Engineer: The target is an SCO4402 family protein from Nocardia: MIENPEARNAVIDILGDLADPSFQQRVWVERRGDPNLIENLDEAVSDLFDLYLDNENIERYIGAVLRNSREAKIMADLADVLLPLYASLPPGTSDAAAIAMPEWSKVVETARAALRTFSDE

The starting nanobody, numbered sequentially along its chain, is: DVQLVESGGGLVQPGGSLRLSCAYSGSFYGRIDMDWYRQAPGKERELVAGILIRGSSYADSTNYADSVKGRFTISRDSAKNTVYLQMNSLKPEDTAVYYCNARNILFPDAEDYWGQGTQVTVSS

Modelled complex:
């Protein structure tokens, strides 16, 4: 039983955004998303690893947001790829520049693996 | 394994309306990113409208080619696993085979999924 299903659904939705380069181009880069929402790389990182999960304490969310240690592991793997890349960006780096970096493909790949893991059980 | 089946095409007079359906099956993991394309004889396939169903936390995202804005509406009924294209104020230049397409989010090396197409003919 997941104690916080709304947070779990939000995590899954953010994982979908990270797994979807076409969405990233349309919404983050071209600003063709919902005008009432702030949707960009900063918000995805903050929501995922500050608001819904704490990247320093991911395993504490098993039972609340995550079903098991497999989900915690893949989210930790995603944090290990995404957060150093994000921290390395100079101030003012556009989302277009960030998602064009070679390292970004690993973020997308890991987000896809996370979605598969969340879906398999 | 994803399958897409279009229906709802036909012959209609200028100014008339049709509703196309794209029924989908297979696993999308709660995220559905589908487009309608069309191809007229002797022309390249072109994007008509798209819909992204991002899951439960967000409203659907839709987009349209300039040539159809205000006349066509893309929508969905998730209980029926179907995406719709409502086409109003049809013109002869809308005549084409219409295809639905679903992006393959989880396997980036695989091609998108395509339906077989449905013919729309707008003629007097």

Analyst: All structures and outcomes here are computed predictions, not measurements.

Engineer: What do Arg54→Ile and Ser57→Tyr in the nanobody's CDR2 do alongside Phe107→Lys in CDR3? Arg54 forms salt bridges with target Asp17 and Glu39 and touches Phe23. Ser57 hydrogen-bonds to target Asp13, and Phe107 rests against target Arg116.

Analyst: Predicted affinity is far lower, and the mutant has no reliable placement. Lost salt bridges or a lysine facing arginine could be responsible, but the edits cannot be separated.

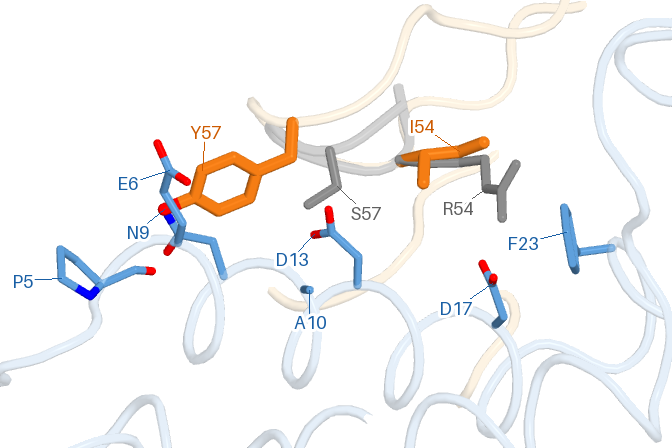
Ser57→Tyr and Arg54→Ile near target Asp13, Asp17 and Phe23, with old side chains gray, new ones orange and target residues blue. These views use one predicted model apiece and draw its polar contacts as dashes; a bond that most other predictions lack is treated as absent in the text.

Engineer: What about Leu52→Ala with Arg54→Phe? Both original CDR2 residues touch target Phe23.

Analyst: This pair also has much lower predicted affinity, with no trustworthy pose. Alanine probably covers less of the target's ring, and phenylalanine cannot form salt bridges.

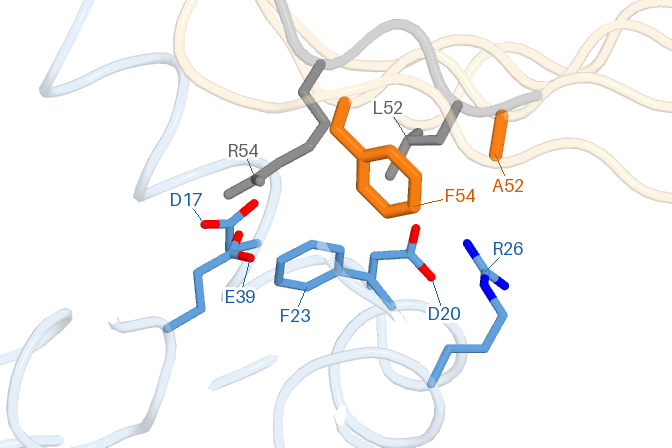
Arg54→Phe and Leu52→Ala near target Asp17, Phe23 and Glu39.

Engineer: And Arg54→Phe alone, replacing the partner of target Asp17 and Glu39?

Analyst: Predicted affinity is lower, and the pose remains uncertain. This acidic patch seems to favor a positive charge. The milder drop suggests that shortening Leu52 adds its own cost.

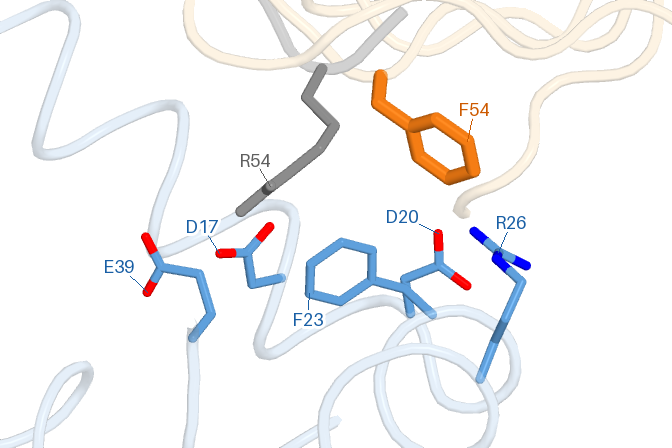
Arg54→Phe near target Asp17, Phe23 and Glu39.

Engineer: In CDR3, Leu106 lies against target Leu115 and Arg116, with a backbone hydrogen bond to the latter. What does Leu106→Ser do?

Analyst: It sharply lowers predicted affinity and leaves the docking unresolved. A small, polar serine probably cannot cover the leucine and the arginine's hydrocarbon stem.

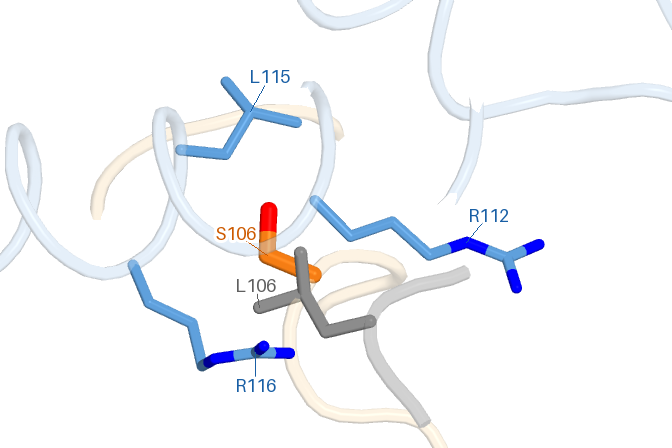
Leu106→Ser beside target Arg112, Leu115 and Arg116.

Engineer: How about Tyr29→Arg and Asp33→Met in CDR1? Tyr29 touches target Ser119, while Asp33 sits near the similarly charged target Asp20.

Analyst: Predicted affinity is far higher, so this mutant becomes the parent sequence. Arg29 forms a salt bridge with target Asp120, and Met33 meets target Gly16. The pose shifts, bringing nanobody Asp35 and Leu47 against target Arg26, while Ser57 loses its hydrogen bonds to target Asp13. Both the added attraction and the removed repulsion may help.

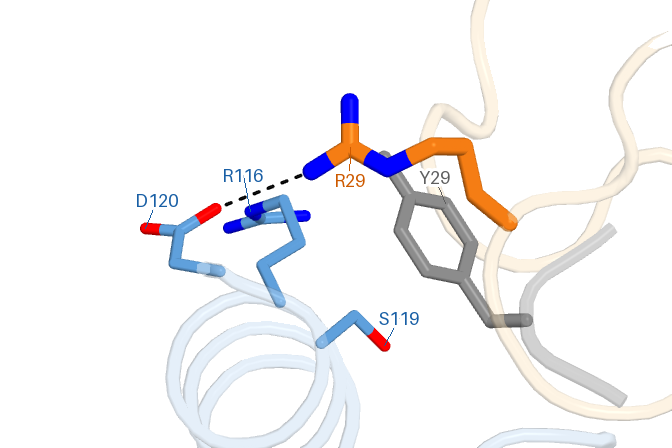
Tyr29→Arg near target Arg116, Ser119 and Asp120.

Engineer: Consider Arg31→Tyr, Leu52→Lys and Arg54→Met. In CDR1, Arg31 touches target Gly16 and pairs with Asp17. Leu52 covers target Phe23, and Arg54 bridges target Asp17 and Glu39.

Analyst: Predicted affinity is much lower, and no dependable complex emerges. Removing both arginines from target Asp17 is a plausible cause, though Lys52 may contribute.

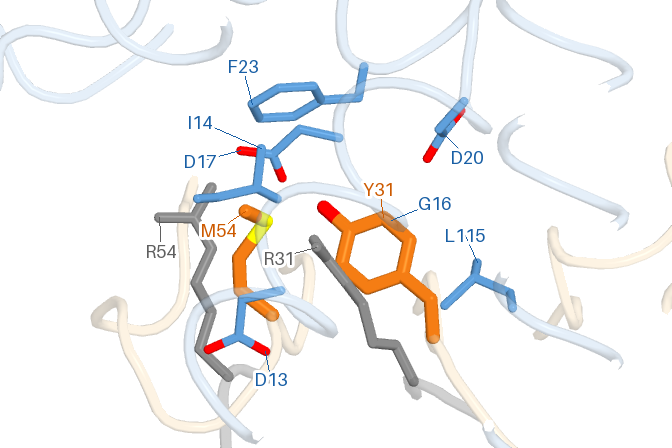
Arg31→Tyr and Arg54→Met near target Gly16, Asp17 and Phe23.

Engineer: What happens with Leu106→Val, at the contact with target Leu115 and Arg116?

Analyst: Predicted affinity is higher, and the edit carries forward. Valine keeps those contacts and the backbone hydrogen bond. Nanobody Gly30 gains a backbone hydrogen bond to target Ser119, and Tyr58 meets target Asp13. A compact hydrophobic group may let the loops settle better.

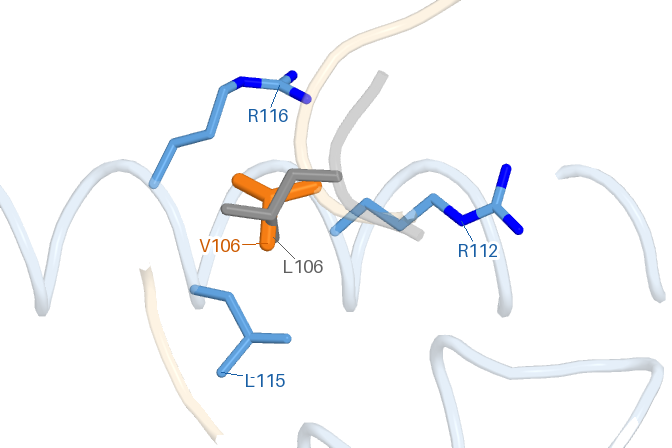
Leu106→Val beside target Arg112, Leu115 and Arg116.

Engineer: Gly55 in CDR2 makes backbone hydrogen bonds with target Asn9 and Asp13. How does Gly55→Asn fare?

Analyst: Its predicted affinity is lower. Those bonds survive, but Met33 loses contact with target Gly16, and Tyr58 with target Asp13. In this parent sequence, the added side chain may disturb the fit without gaining anything.

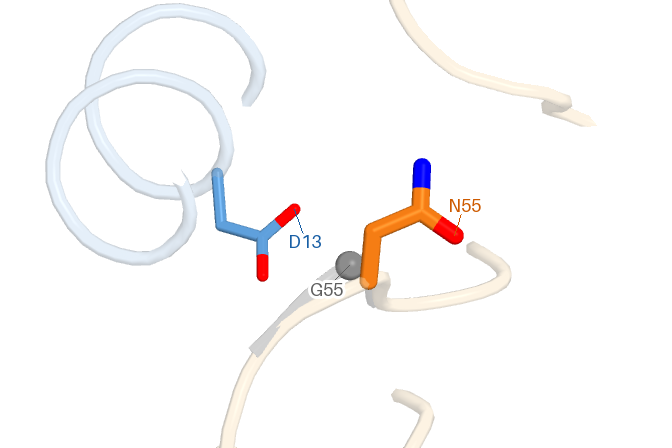
Gly55→Asn beside target Asp13.

Engineer: What about Arg31→Lys with Leu52→Lys? Arg31 now touches target Asp13 and Gly16, hydrogen-bonds to the Asp13 backbone and pairs with Asp17. Leu52 still meets target Phe23.

Analyst: The mutant has far lower predicted affinity. Lys52 forms salt bridges with target Asp17 and Asp20 and still touches Phe23, but Lys31 has only a salt bridge to target Asp13. Nanobody Gly30 and Tyr58 also lose contacts. Lysine may replace arginine's broad contact poorly, or be costly to bury beside the ring.

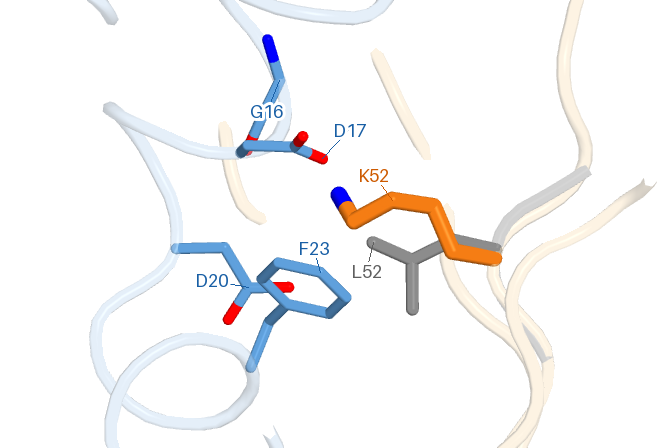
Leu52→Lys among target Gly16, Asp17, Asp20 and Phe23.

Engineer: And Arg29→Ser with Tyr58→Leu? Arg29 contacts target Ser119 and Asp120. Tyr58, in CDR2, lies against target Ala10, Asp13, Ile14 and Tyr52 and hydrogen-bonds to Asp47.

Analyst: Predicted affinity is essentially unchanged, and the parent sequence stays. Ser29 only grazes target Ser119, Leu58 retains just target Ala10, and Arg54 loses its bridge to target Glu39. The contacts don't explain why these losses cost so little.

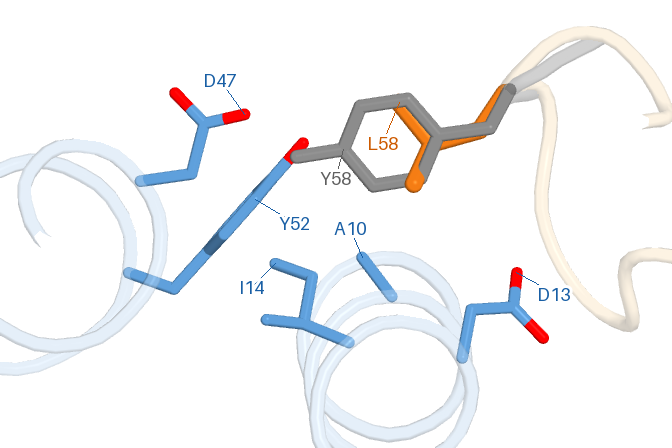
Tyr58→Leu near target Ala10, Ile14, Asp47 and Tyr52.

Engineer: Take Ser56→Gly, Ser57→Gly and Val106→Leu. In CDR2, Ser56 touches target Asn9 and Ala10 and hydrogen-bonds to Asp13, while Ser57 brushes target Glu6. Val106 meets target Leu115 and Arg116.

Analyst: Together they lower predicted affinity. Gly56 keeps only a backbone bond to target Asp13, Gly55 loses its bond to target Asn9, and Leu106 keeps valine's contacts. The glycines may loosen the loop, but restoring leucine also reverses an earlier gain.

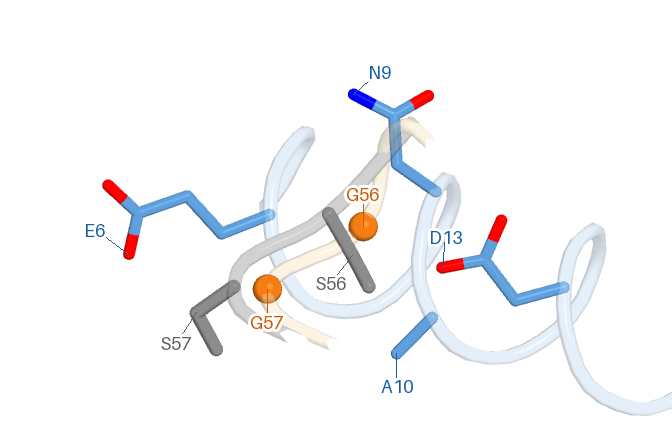
Ser56→Gly and Ser57→Gly near target Glu6, Asn9, Ala10 and Asp13.

Engineer: What of Asp35→Leu with Val106→Ile? Asp35, in CDR1, forms a salt bridge with target Arg26, and Val106 sits against target Leu115 and Arg116.

Analyst: Predicted affinity is far lower, without a credible pose. Leucine cannot make that salt bridge, and isoleucine might crowd the helix. Neither edit is isolated.

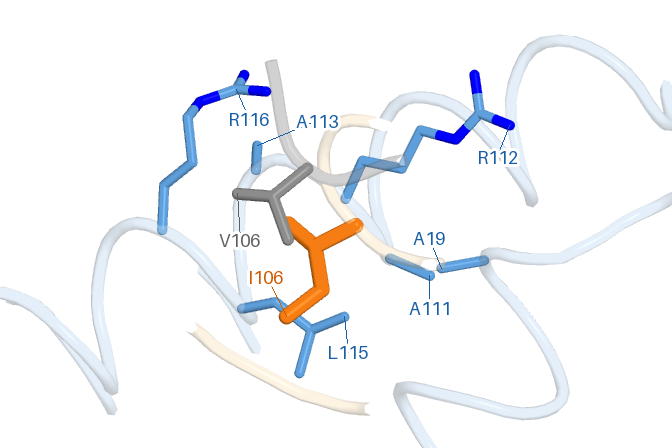
Val106→Ile near target Ala19, Arg112, Leu115 and Arg116.

Engineer: Met33 rests on target Gly16 and Asp20. What does Met33→Asn do?

Analyst: It gives much lower predicted affinity and an uncertain placement. In this parent sequence, the shorter, polar side chain may give up useful packing.

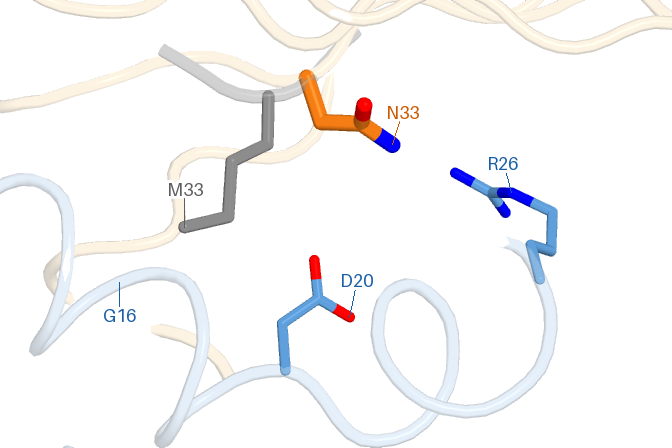
Met33→Asn near target Gly16, Asp20 and Arg26.

Engineer: Nanobody Asp112, in CDR3, has no stable contact with the target. What follows from Asp112→Asn?

Analyst: A large fall in predicted affinity. Asn112 makes no lasting contact either, but the pose moves. Arg29 and Gly30 lose target Ser119, and Met33 loses target Gly16. The aspartate may support the loop's shape, though direct contacts cannot establish that.

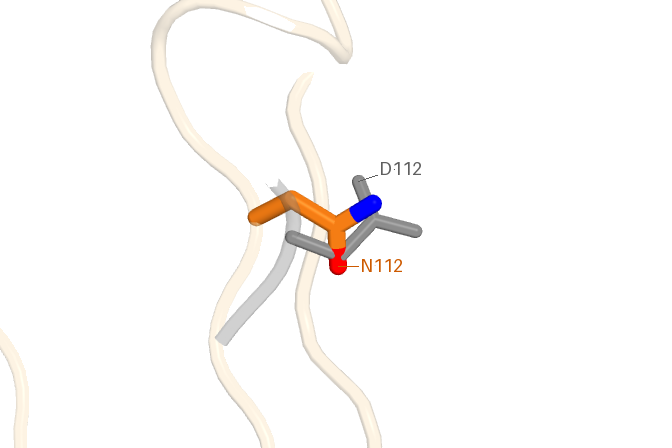
Asp112→Asn, with no target residue close enough to be drawn.

Engineer: Suppose Met33→Asn, Leu52→Ile and Gly55→Asn come together. Met33 touches target Gly16 and Asp20, Leu52 meets target Phe23, and Gly55's backbone bonds to target Asn9 and Asp13.

Analyst: Predicted affinity is higher, and all three enter the parent sequence. Asn33 has no steady contact, Ile52 retains target Phe23, and Asn55 adds packing against target Asn9 and Asp13 and another hydrogen bond to Asp13. Nanobody Arg31 gains a salt bridge with target Asp20, though Gly30 loses its bond to target Ser119. Each asparagine alone lowers predicted affinity, so the edits appear interdependent, and Ile52 cannot take sole credit.

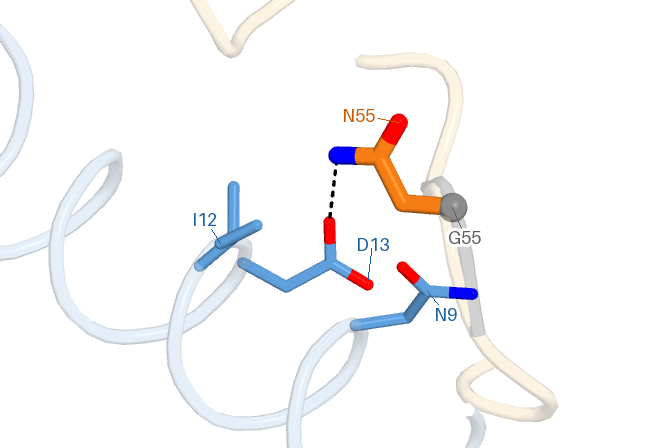
Gly55→Asn near target Asn9, Ile12 and Asp13.

Engineer: What about Arg29→Lys, Arg54→Met and Ile105→Leu? Arg29 pairs with target Asp120, and Arg54 with target Asp17 and Glu39. Ile105, in CDR3, touches target Ala19 and Asp20 and makes a backbone hydrogen bond with target Arg112.

Analyst: Predicted affinity is far lower, with no convincing pose. Losing the charge at position 54 fits the earlier pattern, although the other edits may matter too.

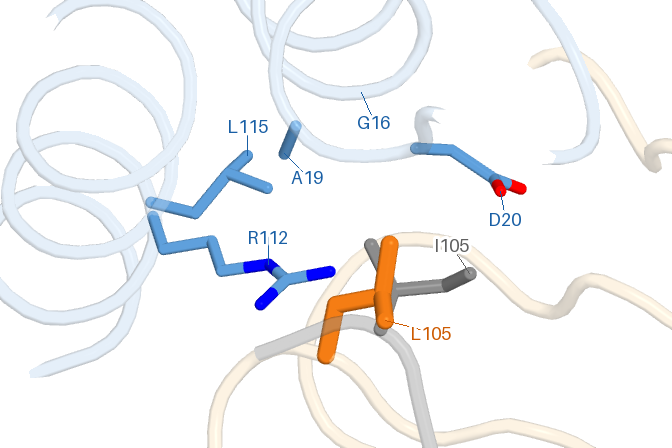
Ile105→Leu near target Ala19, Asp20 and Arg112.

Engineer: Which design comes out best overall?

Analyst: The one carrying Tyr29→Arg, Asp33→Asn, Leu52→Ile, Gly55→Asn and Leu106→Val, with a confidently modelled interface and far higher predicted affinity than the start: DVQLVESGGGLVQPGGSLRLSCAYSGSFRGRINMDWYRQAPGKERELVAGIIIRNSSYADSTNYADSVKGRFTISRDSAKNTVYLQMNSLKPEDTAVYYCNARNIVFPDAEDYWGQGTQVTVSS

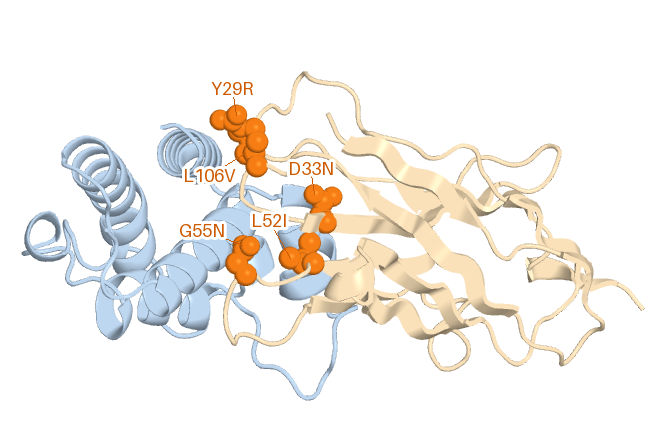
The final complex, with the target pale blue, the nanobody pale orange and side chains that differ from the start as orange spheres.

Engineer: What does this target want from a binder?

Analyst: The predictions favor arginines at nanobody positions 31 and 54, facing target Asp17, Asp20 and Glu39, and an aspartate at 35 opposite target Arg26. Of these, only Arg54 is tested alone. Arg29 reaches target Asp120 but seems less essential.

They also favor branched hydrophobic residues: isoleucine or leucine at 52 against target Phe23, and valine at 106 against target Leu115 and Arg116, flanked by nanobody Ile105 and Phe107. Small polar residues at 55 to 57 hydrogen-bond along the target helix bearing Glu6, Asn9 and Asp13. Position 33 appears to suit a neutral residue, although asparagine there or at 55 is favored only in the combination with both asparagines and Ile52.

The predictions argue against removing the charge at 54, placing serine at 106 or pairing lysines at 31 and 52. They also favor keeping nanobody Asp112, even though it makes no steady contact with the target.